# Designing an antibody Fv against a PLAT domain-containing protein

How does an antibody grip a surface that offers few large side chains in one place and several in the next? On this PLAT domain-containing protein from metagenomes, the site combines loops rich in glycine and alanine, where a partner must work with the backbone, with a hydrophobic patch and charges of both signs. All structures and binding outcomes here come from computational prediction, and none has been measured.

Target: MKQEFIRGSRKRFETTITDLSGNAQNPDAGTCFVRLEKGGIYNPDSTPWHLCSAVGGTGEFGADIWLQNSLTLGDWVARFKWEIAGVPDYDSFEFVLKRKDQPWVNRGGPRL

Starting design: VH: DVQLQESGPSLVKPSQTLSLTCSVTGDSIEENRWSWIRKFPGNRLEYMGFVYDPVTRYYNPSLKSRISITRDTSKNQYYLDLNSVTTEDTATYYCANDNFDYWGQGTLVTVSA VL: DIVLTQSPATLSVTPGNSVSLSCRASQSVTNRLHWYQQKSHESPRLLIKYATTLVSGIPSRFSGSGSGTDFTLSINSVETEDFGMYFCQQSASLPPTFGGGTKLEIK

Modelled complex:
């Protein structure tokens, strides 16, 4: 199940953080970050890390990221990292970045 | 061994900007939380904020309109700027690493007319 | 912000006796509570992390206990170098916050 996002829009990226028993738990303060990566973990085409904040109940953390028009279209990974009592953990999901569909919404509009 | 050292002026006039430097040795300041913390007269400690990477910052909401934390990885230094200071900003200022297990020695900054 | 309330504000003790210092949080911090010592004209020194974990190089006479909202730092057989200020600090929520401190002084 791969989500599709539109470049030039703002999107909330979020994860649910759990302990080893699968119970939701908040991470250590200031340790939850997300970045977007193109083409894998060490792809040079990636965003800076964005600090996550609580976006819902316990363990629900995320950040709103503006998907700049300069980002390359295609397959991306949203990668989260955090710490629980100093122990690092990670999560990720894949998405496809698309340009907004271009039916000629203004046929005769500027070709700039 | 990570070591941190604060530097900057010890006296600042009200309404001016307080500017401090933290010099870090024994570790790179890249992609980590590097913090400023201050201690007021009377032993009250206040967390001010961190710099994480080229763009990512956290600032205590109590200071958000006045505080800026920046860095220079080529010098392995990070900086505090606190604008529009008043006598209530008189404090000892510390830099500290991400887990607060290494602190600088602290520098007393007095804000006085 | 999470408020940390330390008690007592001042604790006078004869070296060789044992003491306990209290830190109470306004809401649960789970185990994300840390203890520092600060002597005059020195920077804070981390003693205990995550409520109970003794930091490497800290004497074993220091110990921590508690979770949630109630935490205790214990010093077994206080030595003369132990006098000074003690602070708790939480790392469960931004901003991190500190307690008001307990001064440990010679009786």
């Amino acid at each position: 199940m791969k989500q599709e996002f539109i470049r030039g829009s703002r999107k909330r990226f979020e994860t649910t953080i759990t302990d080893l028993s699968g119970n939701a738990q908040n991470p250590d303060a200031g340790t939850c970050f997300v970045r977007l990566e193109k083409g894998g973990i060490y792809n040079p085409d990636s965003t800076p890390w964005h600090l996550c904040s609580a976006v819902g109940g316990t363990g629900e953390f995320g950040a709103d990221i503006w998907l700049q028009n300069s980002l390359t279209l295609g397959d991306w990974v949203a990668r989260f990292k955090w710490e629980i009592a100093g122990v690092p953990d990670y999560d990720s999901f894949e998405f496809v970045l698309k340009r907004k569909d271009q039916p000629w919404v203004n046929r005769g509009g500027p070709r700039l | 061994d990570v070591q941190l050292q604060e530097s900057g002026p010890s006296l600042v006039k009200p309404s001016q900007t307080l500017s401090l430097t933290c010099s870090v040795t024994g570790d790179s300041i890249e992609e980590n939380r590097w913090s400023w913390i201050r201690k007021f007269p009377g032993n009250r400690l206040e967390y001010m904020g961190f710099v994480y990477d080229p763009v990512t910052r956290y600032y205590n909401p109590s200071l958000k309109s006045r505080i800026s934390i920046t860095r220079d990885t080529s010098k392995n230094q990070y900086y505090l700027d606190l604008n529009s200071v008043t006598t209530e900003d008189t404090a000892t200022y510390y830099c500290a690493n991400d887990n607060f297990d290494y602190w600088g020695q602290g520098t007393l900054v007095t804000v006085s007319a | 912000d999470i408020v940390l309330t330390q008690s007592p504000a001042t604790l006078s003790v004869t070296p060789g006796n044992s003491v306990s210092l209290s830190c109470r949080a306004s809401q649960s911090v789970t185990n994300r509570l840390h203890w520092y010592q600060q002597k005059s004209h020195e920077s804070p020194r981390l003693l205990i992390k995550y409520a109970t974990t003794l930091v490497s190089g800290i004497p074993s006479r220091f110990s921590g206990s508690g979770s949630g909202t109630d935490f205790t730092l214990s010093i077994n057989s206080v030595e003369t170098e132990d006098f000074g200020m003690y602070f708790c600090q939480q790392s469960a929520s931004l901003p991190p916050t500190f307690g008001g401190g307990t001064k440990l002084e010679i009786k």

Numbering is sequential along each chain. Binder residues are marked VH or VL, and unmarked residues belong to the target.

## 1. VH E31Y + D53V and VL R32M + L94E

VH Glu31 grazes Trp49, and VH Asp53 hydrogen-bonds to its backbone. VL Arg32 bonds to the Asn26 backbone and forms a salt bridge with Asp28, while VL Leu94 rests on Ala29 and Gly30. What happens when all four change?

Computed binding drops steeply, and no reliable pose emerges. Losing the salt bridge and putting a charge on a nonpolar contact are plausible causes, though neither is isolated.

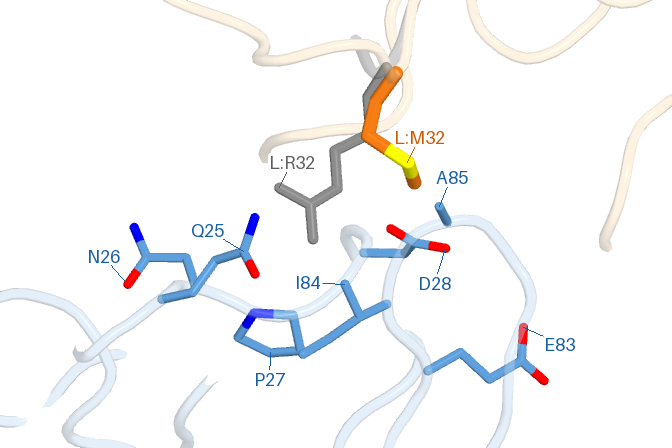
VL R32M overlaid on the earlier pose near Asn26 and Asp28, with the old side chain gray, the new one orange and target residues blue. Each close-up shows one of several predicted models, with close polar atoms joined by dashes; the text goes by what most predictions agree on, which may be fewer bonds.

## 2. VH F50S + D53R

In CDR-H2, VH Phe50 lies against Phe33 and Leu51, near the hydrogen bond from VH Asp53 to Trp49. Can serine and arginine do these jobs?

The variant ranks far worse, again without a trustworthy pose. Serine probably leaves the hydrophobic patch uncovered, and arginine may clash with nearby positive charges.

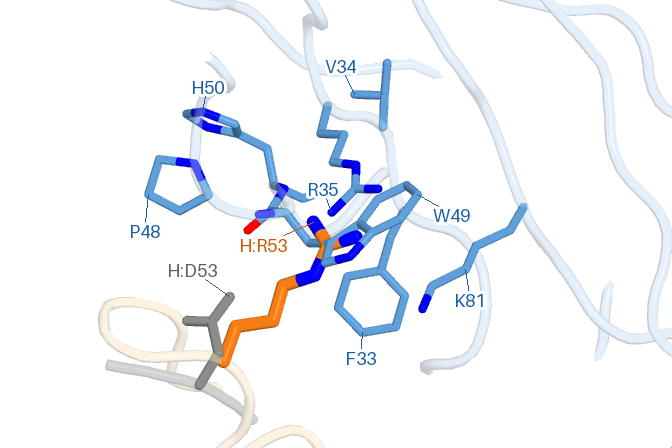
VH D53R overlaid on the earlier pose near Arg35, Trp49 and Lys81.

## 3. VH I29L + N99H

Neither VH Ile29 in CDR-H1 nor VH Asn99 in CDR-H3 makes steady contact with the target. Can such positions matter?

Computed binding goes up sharply, and both substitutions are kept. VH His99 hydrogen-bonds to Glu83, while VH Leu29 still makes no steady contact. The imidazole may reach a carboxylate that asparagine misses, although the pair shares the credit.

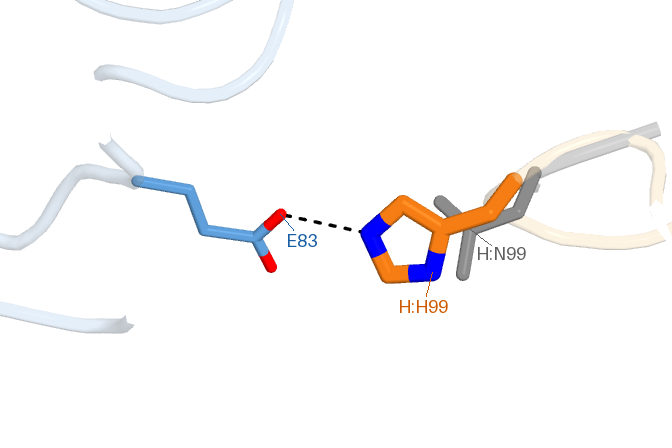
VH N99H beside Glu83.

## 4. VH D53G

What is the bond between VH Asp53 and the Trp49 backbone worth, if glycine removes it?

The variant outperforms the best design so far in silico and replaces it. VH Gly53 has no steady target contact, so contacts do not explain the gain. Glycine may relax the loop or avoid the cost of stripping water from a carboxylate.

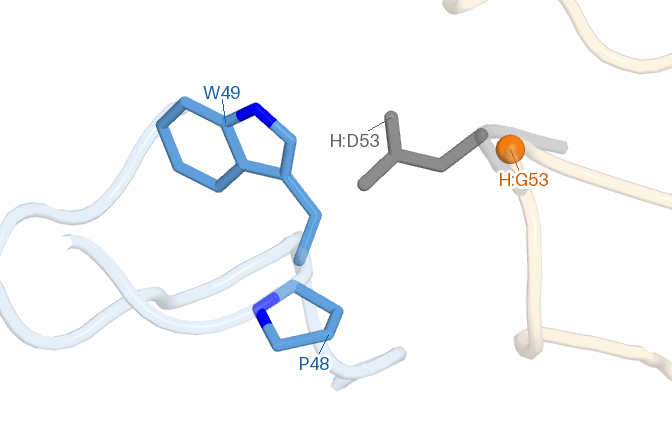
VH D53G near Pro48 and Trp49.

## 5. VH S28T

VH Ser28 in CDR-H1 has no lasting contact with the target. Does an extra methyl group register?

The ranking is essentially unchanged, and serine stays. Threonine does not engage the target either.

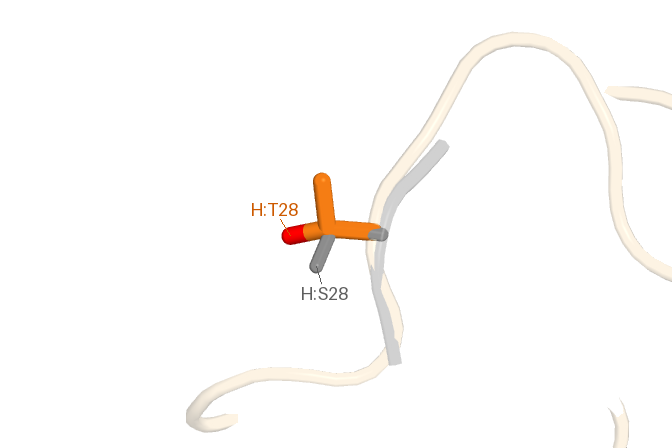
VH S28T, with no target residue close enough to draw.

## 6. VH N32K and VL Y50F + A92N + P96L

VL Tyr50 in CDR-L2 hydrogen-bonds to Asp28 and the Gly86 backbone, and lies on Ala85 and Gly86. VL Ala92 brushes Pro27 and Ala29, while VH Asn32 and VL Pro96 lack steady contacts. How does the design fare with all four replaced?

The set is expected to enhance affinity, and all four carry forward. VL Phe50 loses both hydrogen bonds but packs against Asp28, Ala85 and Gly86. VL Asn92 and VL Leu96 just reach Ala29, and VH Lys32 makes no steady contact. VH Asp98 now sits near the like-charged Glu83. These contacts offer no clear reason for the gain.

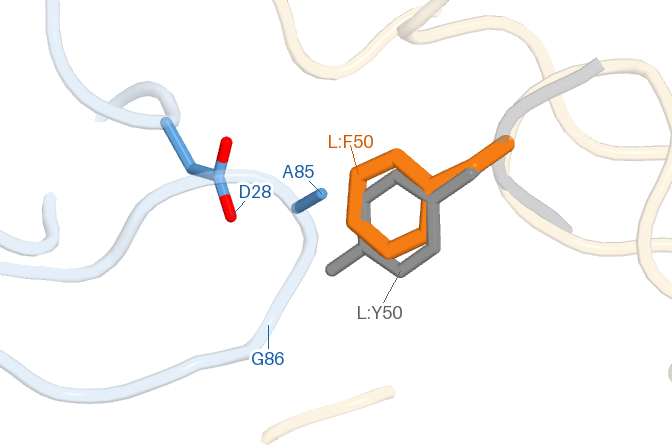
VL Y50F with Asp28, Ala85 and Gly86.

## 7. VH D98E and VL V29I + F50Y + N92A

VH Asp98 neighbours Glu83, VL Val29 lacks steady contact, VL Phe50 covers Asp28, Ala85 and Gly86, and VL Asn92 skims Ala29. What do two reversions and two conservative swaps bring?

Computed binding holds level, so none is adopted. VL Tyr50 regains its hydrogen bonds, but VH Arg33 loses one to Ala29, and VH Glu98 still faces Glu83. Gains and losses may cancel.

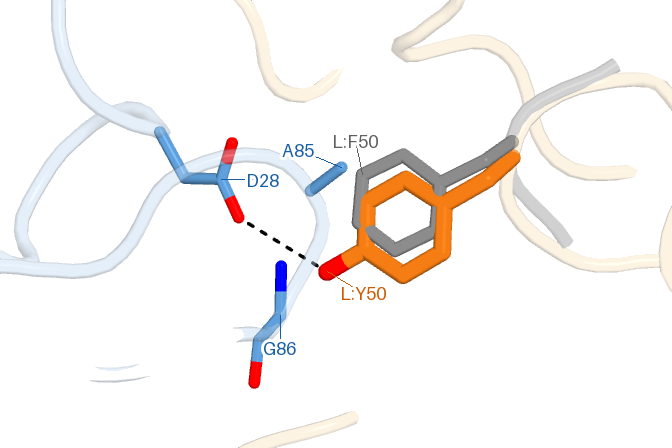
VL F50Y with Asp28, Ala85 and Gly86.

## 8. VH Y52F + Y58F and VL S91G + S93R

VH Tyr52 packs against Phe33 and Trp49 and hydrogen-bonds to Lys81, while VH Tyr58 covers Leu51. In CDR-L3, VL Ser91 bonds backbone to backbone with Ala29, which VL Ser93 only brushes. How much do these four hydroxyls matter?

The substitutions are predicted to be tolerated, with no gain to keep. The Lys81 bond disappears, but both rings still pack, VL Gly91 retains the backbone bond, and VL Arg93 remains peripheral. Rings and backbone seem to do most of this work.

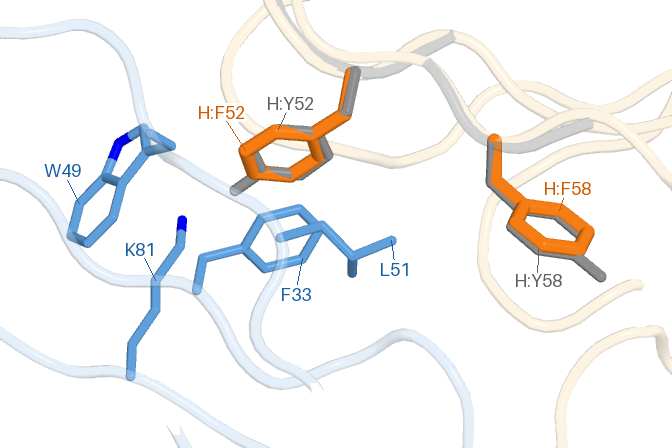
VH Y52F + Y58F with Phe33, Trp49, Leu51 and Lys81.

## 9. VH V55T

VH Val55 leans on Pro48. Will a polar side chain of similar shape serve?

It ranks about the same, and valine stays. Threonine hardly reaches Pro48, suggesting that this contact contributes little.

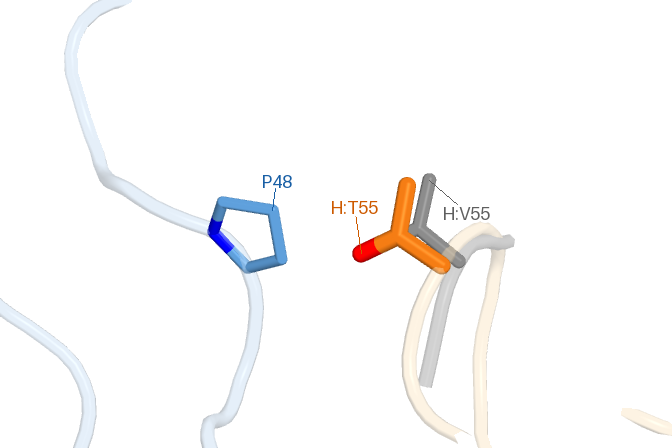
VH V55T beside Pro48.

## 10. VL F50W

VL Phe50 spans Asp28, Ala85 and Gly86. What does a larger ring do here?

Predicted affinity barely moves, and phenylalanine remains. Tryptophan packs against Asp28 and Ala85 but no longer Gly86, so its extra area apparently goes unused.

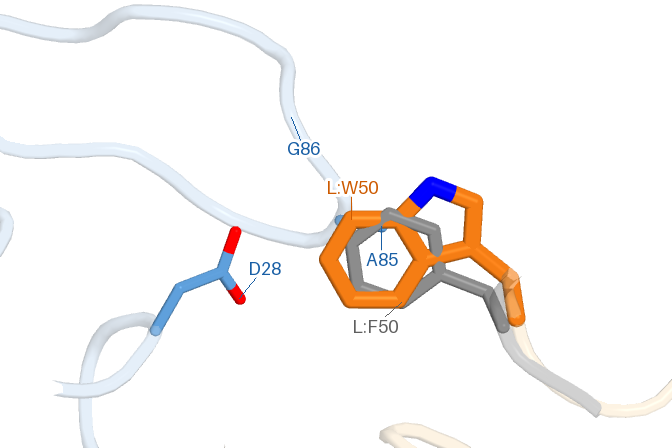
VL F50W with Asp28, Ala85 and Gly86.

## 11. VH R33Q + F50W and VL F50K + S91I

VH Arg33 in CDR-H1 bonds to the backbones of Ala29 and Gly30 and packs against Gly30. VH Phe50 covers Phe33 and Leu51, VL Phe50 covers Asp28, Ala85 and Gly86, and VL Ser91 bonds to Ala29. Can the interface be rebuilt at these four points?

The variant underperforms badly in silico. VH Gln33 keeps only the Gly30 bond and VL Lys50 touches only Ala85, while VH Trp50 and VL Ile91 preserve their predecessors' contacts. The thinner grip on the loops is a likely cause.

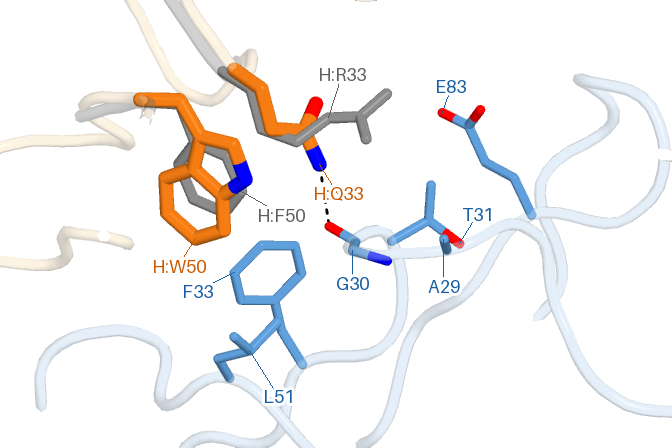
VH R33Q + F50W with Ala29, Gly30, Phe33 and Leu51.

## 12. VL N92D

VL Asn92 has only a glancing contact with Ala29. Does a negative charge make a difference?

Computed binding is much the same, so asparagine stays. Aspartate merely brushes Pro27 and Ala29, and probably remains solvated.

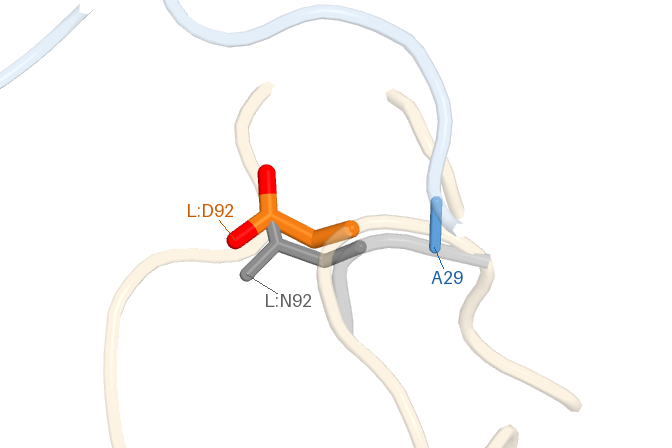
VL N92D beside Ala29.

## 13. VH D98E and VL R32F + F50Y + S93E

VL Arg32 in CDR-L1 holds Asn26 and Asp28, and VL Phe50 also packs against Asp28. VH Asp98 is near Glu83, and VL Ser93 grazes Ala29. What follows from adding aromatic and acidic character?

The combination is expected to reduce affinity. VL Phe32 packs against Pro27, Asp28 and Ala85 but forms neither the salt bridge nor the Asn26 bond. VH Arg33 also loses both backbone bonds. VL Tyr50 regains its hydrogen bonds, which apparently cannot compensate for the lost arginine contacts.

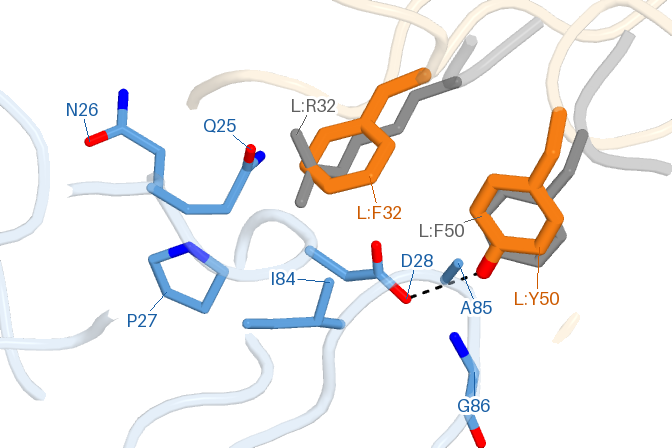
VL R32F + F50Y with Asn26, Pro27, Asp28, Ala85 and Gly86.

## 14. VH R33Y

VH Arg33 hydrogen-bonds to the Ala29 and Gly30 backbones. Could tyrosine take its place?

This single substitution is predicted to be severely damaging. Tyrosine only skims Ala29, Gly30 and Thr31, even though VH Asp98 is no longer close to Glu83. Arginine's long reach and multiple donors probably suit exposed backbone carbonyls in a way a rigid ring cannot.

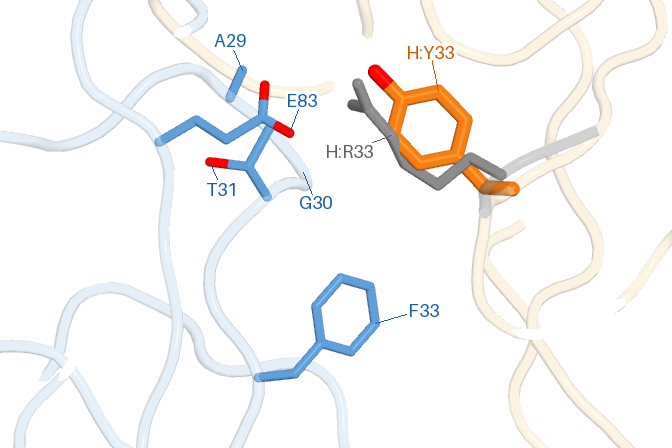
VH R33Y with Ala29, Gly30 and Thr31.

## 15. VH Y58F and VL L94F

VH Tyr58 lies on Leu51, and VL Leu94 on Ala29 and Gly30. How does phenylalanine do at both?

Computed binding goes down, although the same target residues are contacted. Since VH Y58F was tolerated within variant 8, suspicion falls on VL Phe94, which may fit this tight loop poorly.

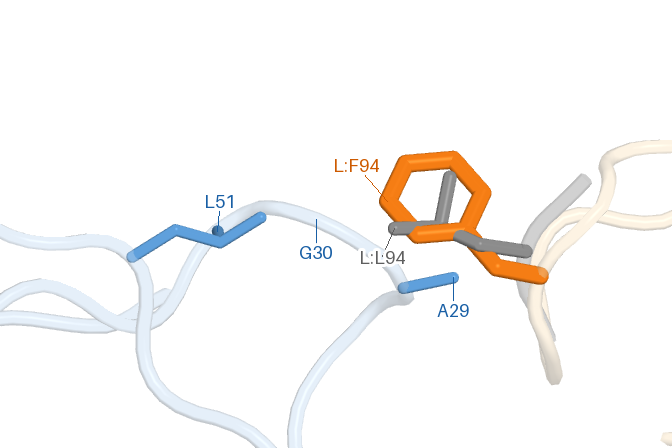
VL L94F with Ala29, Gly30 and Leu51.

## 16. VL S93E

VL Ser93 sits at the edge of Ala29. What does glutamate do on its own?

It is predicted to be neutral and is not kept. Its contact remains marginal, which suggests that the loss in variant 13 came from the other substitutions.

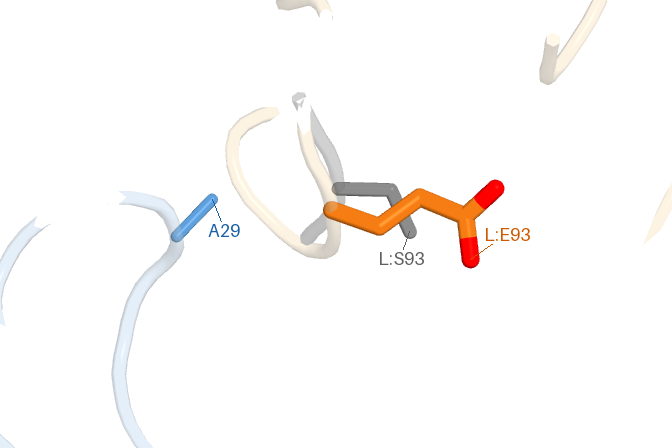
VL S93E beside Ala29.

## 17. VH R33S + F50W + Y52E and VL R32N

VH Arg33 and VL Arg32 grip the loop from Asn26 to Gly30, while VH Phe50 and VH Tyr52 cover Phe33, Trp49 and Leu51. What comes of exchanging all four?

The variant ranks far worse and yields no dependable pose. Removing both arginines while putting a charge against the hydrophobic patch probably disrupts both halves of the interface.

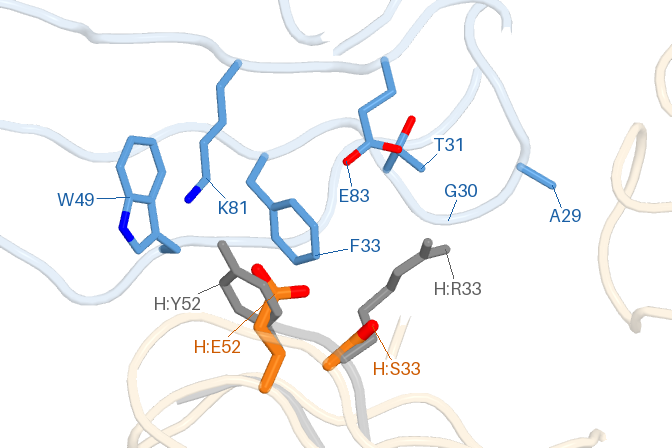
VH R33S + Y52E overlaid on the earlier pose near Ala29, Gly30, Phe33, Trp49 and Lys81.

## What this target wants

The best design overall is variant 6, which carries VH I29L + N32K + D53G + N99H and VL Y50F + A92N + P96L. It ranks far better than the start, with a confidently predicted interface. In that model, the unchanged VH Glu31 forms salt bridges with Arg35 and Lys81 and hydrogen-bonds to Trp49.

Final design: VH: DVQLQESGPSLVKPSQTLSLTCSVTGDSLEEKRWSWIRKFPGNRLEYMGFVYGPVTRYYNPSLKSRISITRDTSKNQYYLDLNSVTTEDTATYYCANDHFDYWGQGTLVTVSA VL: DIVLTQSPATLSVTPGNSVSLSCRASQSVTNRLHWYQQKSHESPRLLIKFATTLVSGIPSRFSGSGSGTDFTLSINSVETEDFGMYFCQQSNSLPLTFGGGTKLEIK

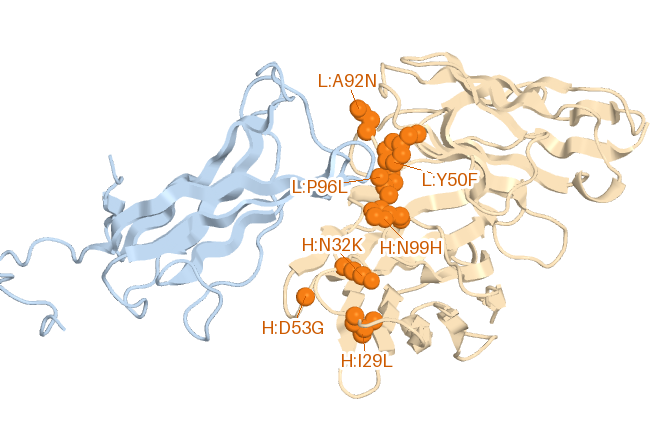
The final complex, with the target pale blue, the binder pale orange and side chains that differ from the start as orange spheres.

The predictions favor two arginines on the target's loop: VH Arg33 for the Ala29 and Gly30 backbones, the best-supported requirement, and VL Arg32 for Asn26 and Asp28. Leucine at VL 94 and the backbone of VL 91 complete that grip. They also favor aromatic rings at VH 50, 52 and 58 over the hydrophobic patch, an aromatic at VL 50, glycine at VH 53, and histidine at VH 99 facing Glu83, tested together with VH Leu29.

VH 28 and 55 and VL 92 and 93 accept the changes tried with little predicted effect. Avoid replacing either arginine and, on the weaker evidence of combined substitutions, avoid polar replacements for the rings at VH 50 and 52 or a charged or bulkier residue at VL 94.